Engineer: The target is 1-acyl-sn-glycerol-3-phosphate acyltransferase from Alphaproteobacteria.

Target sequence: MPGLRATAILATFLIMTLASIPWQASAVRFKLRRRKTFPNRFHKLLCRLFGIRIAVIGTPIQDRGVLMVANHASYLDILIMSATARVSFIGRRDVSTWPLFGTLTRLQETVYVDREKRARTAEARDIIRDRLRDGDALVLFPEGTSTDGNRVLAFKSALMGATEAEVETAADGRSQYVPVQPVSISYVGIHGMPMGREDRPLYAWYGDMELLPHLWEMLKAGPLDVVVEYHPPITVDGVGGRKKISALAETTIRNGLKRGLAGGRPGESRTASAAATVESAA

Starting binder: GIIKDLFKLQSLFFKYIMSDDDDDKYLDEFFKYFEKFMKKNGDDDDDKNFLRLLVIIFLIFTFMALQ

Predicted complex (target, then binder):
């Protein structure tokens, strides 16, 4: 009986939403489609509804093309990154067909990579380069899969090829390579208490875990505390090649994750200016 | 009842999304109303989490329909 009532309420919500859109949002809809801040503001509200409290350390690059490289522990990483910066994602092509996530990632203008042709995909590299030249921030999860949130897996060399994007040509003919910004995402607390090592699977998505049961358990567990650290940018030519930038980014991200999981707080290891985002996300 | 409350939440959502204001006052206003909505319609923590999930789904659907 509660399930049937819940279904009827949900159906009523959906019908009311569809019926009201033409009259309520016609002028708003056209204005919203032109706002680059719309996905960011939506995800801020969404994170707060989920009870995700985000502390930001450092400053995301938002004034030029940037390749952000992040560890990946959960589907929540997409929500969290979208709430802290105006970003698009580099994701797997098969995700584009998933219910809900496929639609959300398309609305974020995700660049899809074919996993079976990853080593030979010059087309994907050209699309990524062009987006970066247009000034977009693209998020890459170079582990190639999600983890349990406790560690950073080795970065896949083929995915790190995106760091070689040439975004400008200097007047003397030299290439300008995309800034690469390492990002650490640390799931650090739950229900207002420090998260233990065994609590991290609650929010982590790995293997064949089903989304909806996982999401429901997250809501029942109470507020989730997350630290996002935007590290100083690096470049492939500045560090001496793809292998070196991959190793440096991986080490930087891993050290940030260790700090976050050890109970690091905004302003203790970096700048205090990063704390402003926590209050807007809560 | 519930229908009027959902229209109010949707209205506050649009005010937030359309706002150019960086102080997030419409976001705070949305959550003040949302907490009242949960107290009015939720008897225990499971009811409140269910209402939260319904509002999440409602807003996601609204976001997708605007695209």
């Amino acid at each position: 009986m509660p399930g049937l009532r819940a279904t009827a309420i949900l159906a009523t919500f959906l019908i009311m939403t569809l019926a009201s859109i033409p009259w309520q949002a016609s002028a708003v809809r056209f204005k919203l489609r032109r706002r680059k801040t719309f996905p960011n503001r939506f995800h801020k509200l969404l994170c707060r509804l989920f009870g995700i409290r985000i502390a930001v350390i450092g400053t995301p690059i938002q004034d030029r093309g940037v390749l952000m490289v992040a560890n990946h522990a959960s589907y929540l990483d997409i929500l969290i990154m979208s709430a802290t910066a105006r970003v698009s994602f580099i994701g797997r092509r098969d995700v584009s067909t998933w219910p809900l996530f496929g639609t959300l990632t398309r609305l974020q203008e995700t660049v899809y990579v074919d996993r079976e042709k990853r080593a030979r995909t010059a087309e994907a590299r050209d699309i990524i380069r062009d987006r970066l030249r247009d000034g977009d921030a693209l998020v890459l999860f170079p582990e190639g899969t999600s983890t349990d949130g406790n560690r950073v897996l080795a970065f896949k060399s083929a995915l790190m090829g995106a760091t070689e994007a040439e975004v400008e040509t200097a007047a003397d003919g030299r290439s300008q390579y995309v800034p690469v910004q390492p990002v650490s995402i640390s799931y650090v607390g739950i229900h207002g208490m420090p998260m233990g090592r065994e609590d991290r699977p609650l929010y982590a998505w790995y293997g064949d875990m089903e989304l909806l049961p996982h999401l429901w358990e997250m809501l029942k567990a109470g507020p989730l505390d997350v630290v996002v650290e935007y590290h100083p940018p690096i470049t492939v030519d500045g560090v001496g090649g793809r292998k070196k930038i991959s190793a440096l980014a991986e080490t930087t991200i891993r050290n940030g994750l260790k700090r976050g999981l050890a109970g690091g707080r905004p302003g203790e290891s970096r700048t205090a200016s990063a704390a402003a985002t926590v209050e807007s996300a809560a | 009842g519930i229908i009027k409350d959902l229209f109010k939440l949707q209205s506050l959502f649009f005010k937030y999304i359309m706002s150019d204001d960086d102080d997030d006052k419409y976001l705070d206003e949305f959550f003040k109303y949302f907490e009242k909505f949960m107290k009015k319609n939720g008897d225990d923590d499971d009811d409140k989490n269910f209402l939260r999930l319904l509002v999440i789904i409602f807003l996601i659907f609204t976001f997708m329909a605007l695209q």

Analyst: Every structure and outcome here is computed rather than measured, with each effect judged by comparing predicted interfaces.

Engineer: Does R52K/I60P make a better or a worse binder?

Analyst: A far worse one, by prediction. In the binder's third helix, Arg52 rests against target Leu49 and Leu219, and Ile60 against target Leu46 and Leu100. The variant has no reliable pose, so its contacts are unknown. Proline lacks the backbone NH a helix needs, making it the likelier culprit, but the substitutions are not separated. The starting design remains the parent.

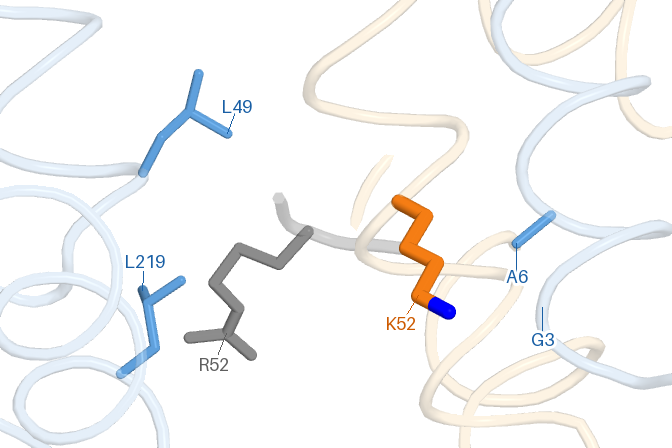
R52K, with the variant laid onto the earlier pose near target Leu49 and Leu219, showing the old side chain in gray, the new one in orange and target residues in blue. These views use one predicted model apiece and draw its polar contacts as dashes; the text counts only contacts that most of the models share.

Engineer: How does predicted affinity change with F50Y?

Analyst: It holds about steady. Phe50, early in the binder's third helix, contacts target Ala6 and Trp216, while tyrosine keeps only Trp216. The retained ring against tryptophan may be enough here. The parent keeps phenylalanine.

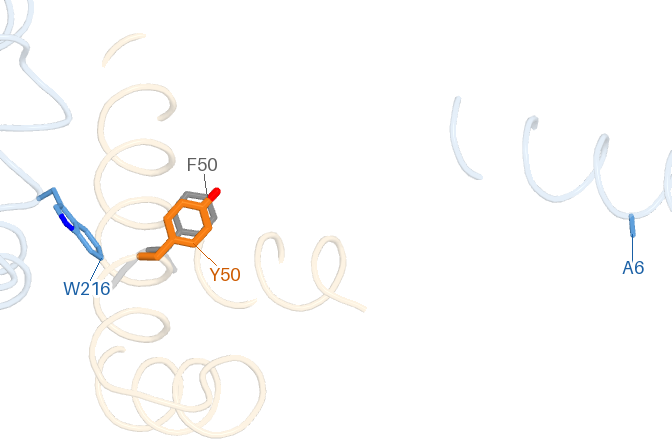
F50Y beside target Ala6 and Trp216.

Engineer: Does Y16H/L54E give better affinity than the parent has?

Analyst: No, far poorer predicted affinity, so both are dropped. Tyr16, in the binder's first helix, lies against target Arg41 and Leu45 and hydrogen bonds with Arg41. Leu54, in the third, meets target Ile9 and Leu10. The variant cannot be placed with confidence. A charge facing those greasy residues could be costly, as could a smaller ring at 16, and their effects cannot be told apart.

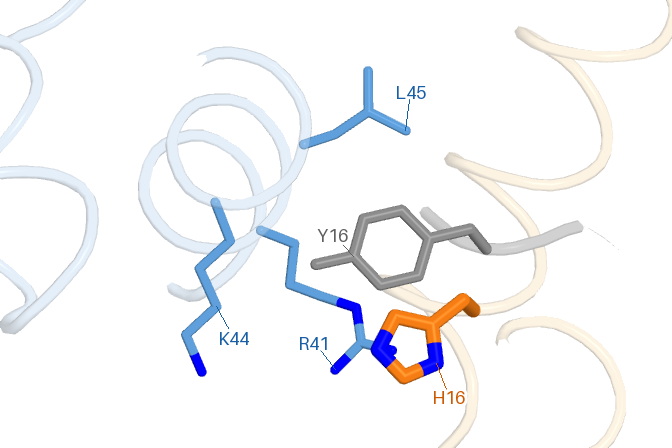
Y16H, with the variant laid onto the earlier pose near target Arg41, Lys44 and Leu45.

Engineer: Is the binder better or worse with D20E?

Analyst: Neither; it is predicted to stay comparable. Asp20, in the loop after the binder's first helix, forms a salt bridge with target Arg35. Glutamate keeps that bridge and also leans against the arginine. The shared negative charge seems to matter more than the length, and aspartate stays.

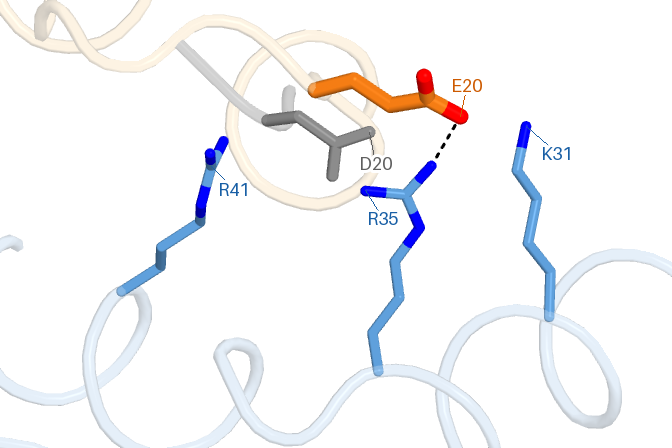
D20E with target Lys31, Arg35 and Arg41.

Engineer: What does I17M do to predicted affinity?

Analyst: It rises. Ile17, late in the binder's first helix, contacts target Leu32, Phe38, Arg41 and Phe42. Methionine gives up Leu32 and keeps the rest, so added contacts do not explain the gain. Its flexible, unbranched side chain may fit better against the aromatic rings. This variant becomes the parent.

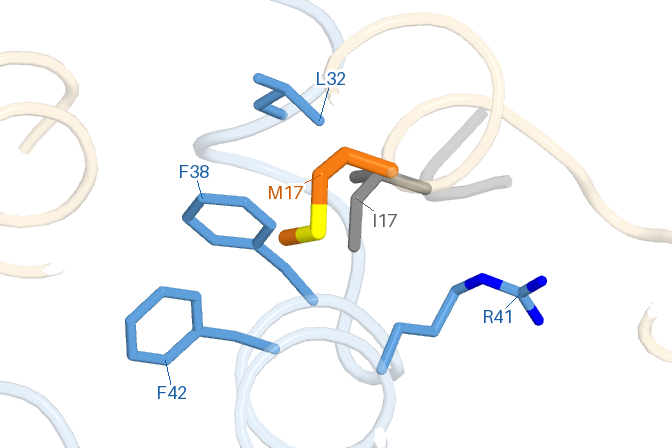
I17M among target Leu32, Phe38, Arg41 and Phe42.

Engineer: Does F58H/F63Y improve on that parent?

Analyst: Yes, its predicted affinity is better. Both sit in the binder's third helix. Phe58 contacts target Phe13 and Thr17, whereas histidine contacts Phe13 and Met16. Tyr63 keeps phenylalanine's contacts with target Phe38, Phe42, Leu104 and Leu107, and adds Pro39. Both positions retain a ring while gaining polarity, and the tyrosine may fill its site more fully. Neither can take the credit alone, and both are carried forward.

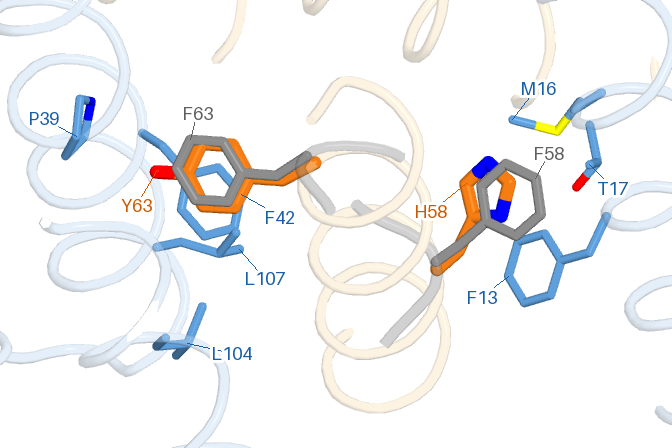
F58H/F63Y with target Phe13, Met16, Thr17, Pro39, Phe42, Leu104 and Leu107.

Engineer: Does M18F make a better or a worse binder?

Analyst: A better one, as modelled. In the current parent, Met18 at the end of the binder's first helix contacts only target Trp23. Phenylalanine keeps that and reaches Ser26, Ala27, Phe30 and Phe38. A broad, rigid ring plausibly suits this aromatic patch better than a slim chain. Binder Gln10 also gains a hydrogen bond to target Ser20. Phe18 joins the parent.

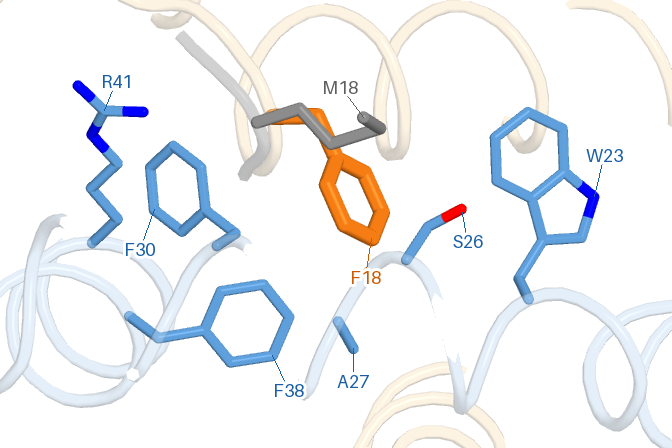
M18F among target Trp23, Ser26, Ala27, Phe30 and Phe38.

Engineer: Which way does predicted affinity move with L66D?

Analyst: It falls. Leu66, at the end of the binder's third helix, nestles against target Trp23 and Phe38, which binder Phe18 also touches. Aspartate only grazes target Trp23 and Gln24. A short, charged side chain is probably a poor cover for these rings, so leucine stays.

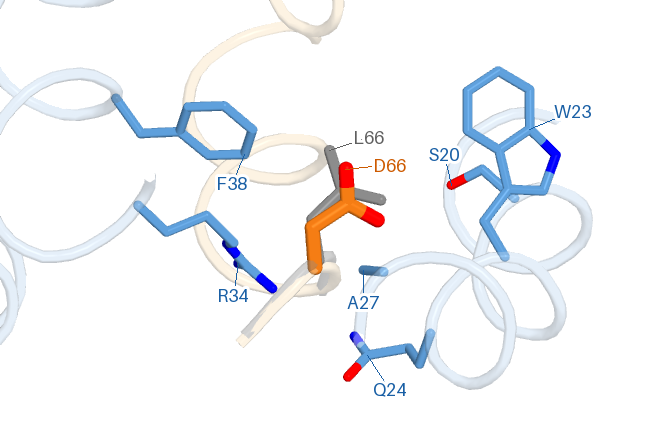
L66D near target Trp23, Gln24 and Phe38.

Engineer: Does F34L/Y63F beat the parent's affinity?

Analyst: No, its predicted affinity is poorer. Phe34, in the binder's second helix, sits against target Leu49, which leucine scarcely reaches. Phe63 contacts the same target residues as Tyr63, Pro39 included. That points toward lost bulk at 34, though the missing hydroxyl at 63 could also matter. Neither substitution is kept.

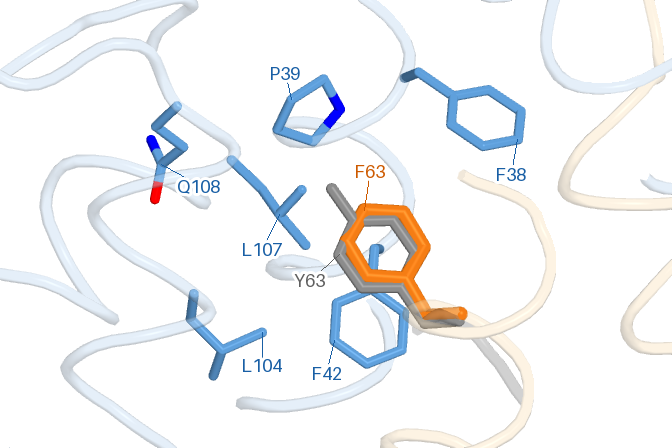
Y63F among target Phe38, Pro39, Phe42, Leu104 and Leu107.

Engineer: Is I56L better or worse?

Analyst: It is predicted to be worse. Ile56, midway along the binder's third helix, contacts target Leu49, Phe50 and Leu219. Leucine trades Leu219 for Leu215. Elsewhere some contacts form and others break, including that of binder Phe18 with target Ser26. The two side chains are equally large and similarly greasy, so the branching pattern may matter here. Isoleucine stays.

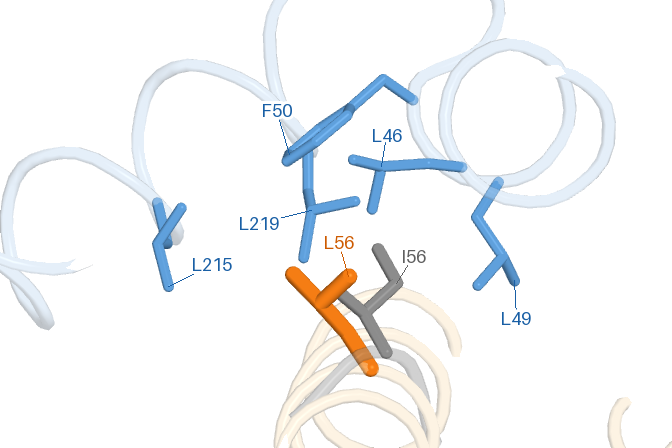
I56L among target Leu49, Phe50, Leu215 and Leu219.

Engineer: What happens to predicted affinity with F31M?

Analyst: It stays about level. Phe31, in the binder's second helix, covers target Leu45, Arg48 and Leu49, and methionine keeps Arg48 and Leu49. Other binder residues also cover Leu45, which may soften the loss. The bond from binder Gln10 to target Ser20 disappears too, so it seems dispensable. The parent is unchanged.

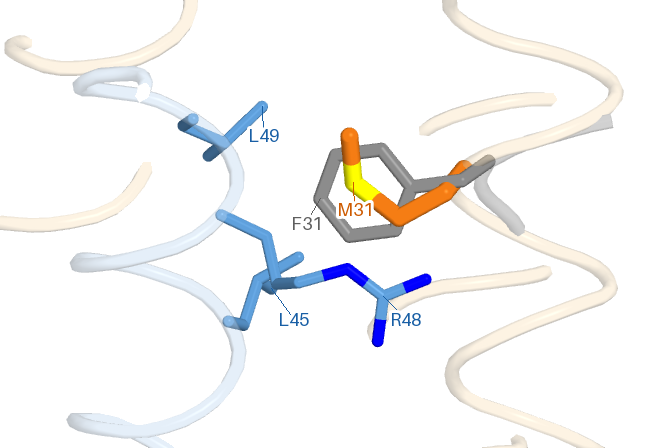
F31M beside target Leu45, Arg48 and Leu49.

Engineer: Does L6K give better affinity than the parent has?

Analyst: No, affinity is expected to be poorer. Leu6, in the binder's first helix, lies against target Ile9, Thr12, Phe13 and Met16. Lysine keeps Phe13 and Met16 and hydrogen bonds to the Met16 backbone, but loses Ile9 and Thr12. That bond apparently cannot repay the lost packing and a charge on a mostly nonpolar surface. Leucine stays.

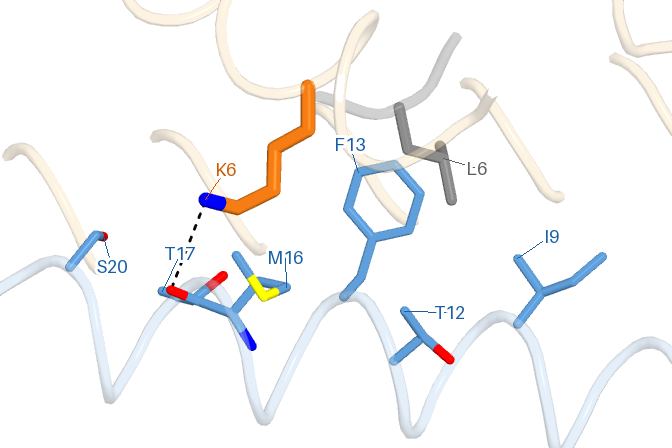
L6K against target Ile9, Thr12, Phe13 and Met16.

Engineer: Does T62H make the binder better or worse?

Analyst: Worse, by prediction. Thr62, in the binder's third helix, only brushes target Thr17 and Ser20. Histidine contacts target Gln24 and hydrogen bonds with it, yet binder Leu6 loses target Ile9 and binder Phe7 loses target Thr12. The larger side chain may shift the fit, though the contacts do not settle the cause. Threonine is retained.

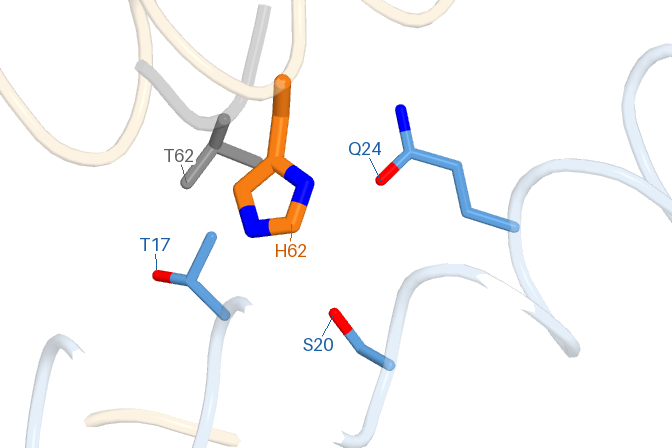
T62H near target Thr17, Ser20 and Gln24.

Engineer: How does predicted affinity respond to F13M?

Analyst: It falls. The binder's Phe13, in its first helix, contacts target Phe42 and Leu45. Methionine holds only Leu45, and neighboring binder Phe14 loses target Ser20. Contact between the aromatic rings at binder 13 and target 42 is probably worth preserving, and the parent keeps it.

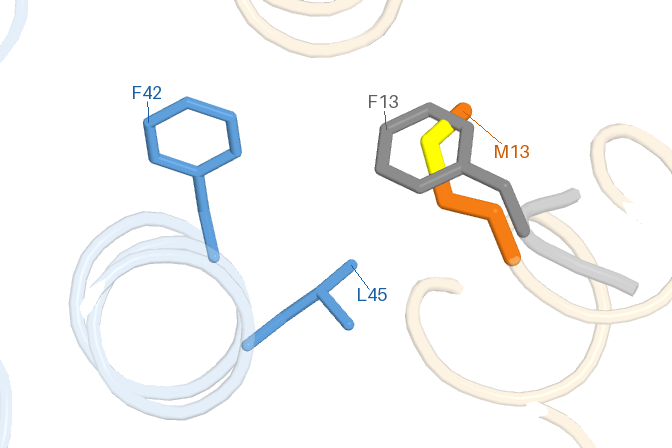
F13M beside target Phe42 and Leu45.

Engineer: Does M64N/Q67L improve on the parent?

Analyst: No, its computed affinity is poorer. Met64, late in the binder's third helix, contacts target Thr103, as does asparagine. At the binder's C-terminus, leucine keeps Gln67's contact with target Leu107 but cannot make its side-chain hydrogen bonds, and the bond to target Lys31 is lost. That may be the cost, or it may be asparagine's smaller nonpolar surface and weaker liking for helices. Both are dropped.

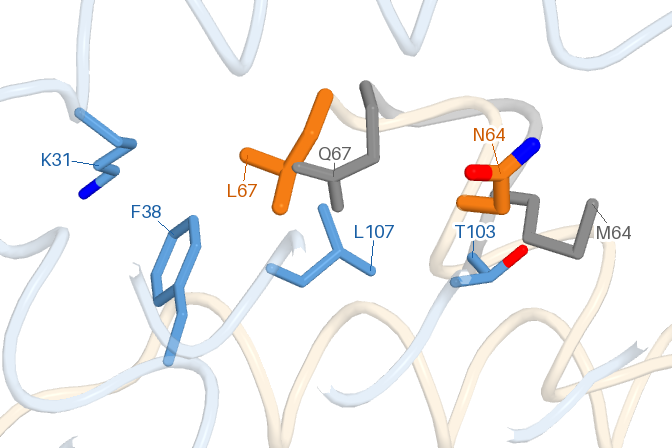
M64N/Q67L with target Lys31, Thr103 and Leu107.

Engineer: On the current parent, is D20E better or worse?

Analyst: Neither; the prediction is again comparable. The binder's loop now has different partners, with Asp20 forming a salt bridge to target Arg33 and a backbone hydrogen bond to target Arg34. Glutamate keeps both and adds a salt bridge to Arg34. Such bridges often add little when exposed to water, which may be the case here. Aspartate stays.

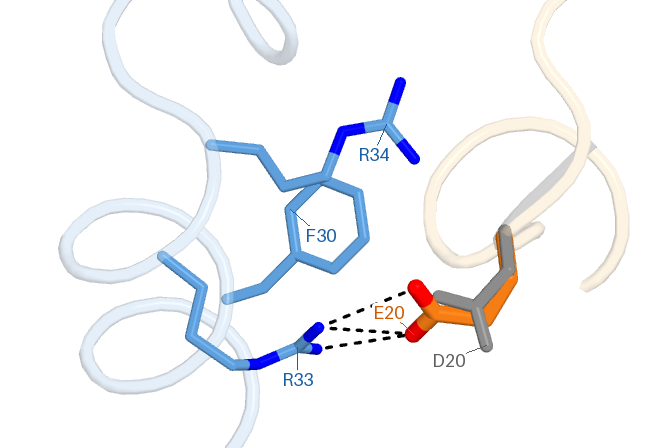
D20E near target Phe30, Arg33 and Arg34.

Engineer: What is the change in predicted affinity with V55I?

Analyst: It holds roughly steady. Val55, in the binder's third helix, makes only glancing contact with target Phe13 and Leu49, and isoleucine just skims Phe13. The extra carbon seems to find nothing useful to fill, so valine remains.

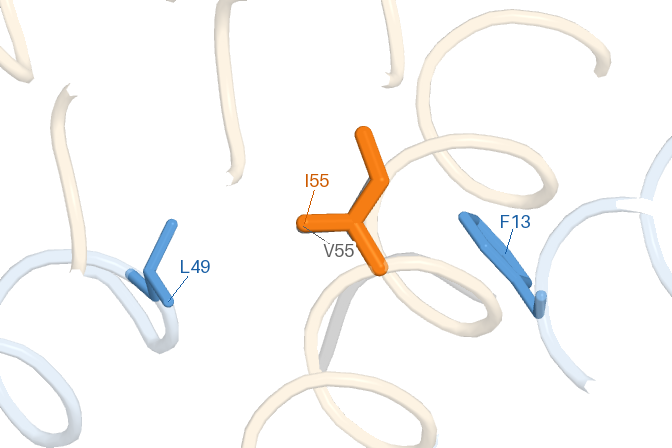
V55I near target Phe13 and Leu49.

Engineer: Which design is best overall?

Analyst: The one carrying I17M/M18F/F58H/F63Y. It is predicted to bind far better than the starting design, and its interface is modelled with confidence.

Final binder: GIIKDLFKLQSLFFKYMFSDDDDDKYLDEFFKYFEKFMKKNGDDDDDKNFLRLLVIIHLIFTYMALQ

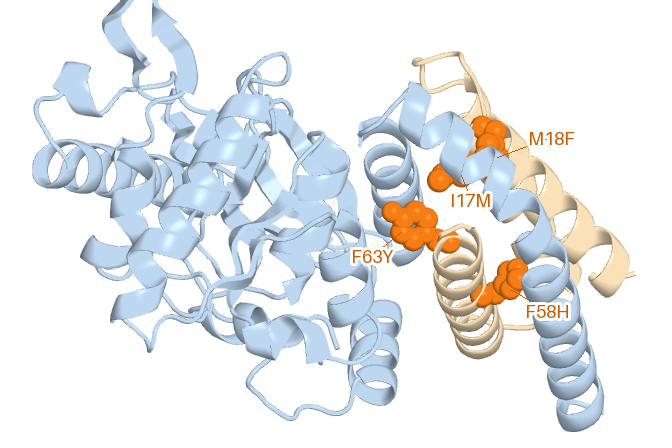
The whole final complex, with the target pale blue, the binder pale orange and the side chains that differ from the start as orange spheres.

Engineer: What does this target want from a binder?

Analyst: The predictions favor broad, well-fitted nonpolar coverage of its helices. Around target Trp23, Phe30, Phe38 and Phe42, they favor aromatic rings at binder positions 13 and 18, flexible methionine at 17 and leucine at 66. They also favor binder Leu6 against target Ile9, Thr12, Phe13 and Met16, and binder Ile56 against target Leu49, Phe50 and Leu219. His58 and Tyr63 are supported as a pair. Binder Tyr16, Phe34, Arg52, Leu54, Ile60, Met64 and Gln67 are sensible to keep, although each is changed only alongside another residue.

Either acidic residue suits binder position 20, facing the target's arginines, and positions 31, 50 and 55 tolerate the conservative swaps tried. The predictions argue against charges on the nonpolar patches at binder 6 and 66, histidine in place of the small Thr62, and probably proline within the third helix. They favor keeping the existing packing over trading it for an extra hydrogen bond.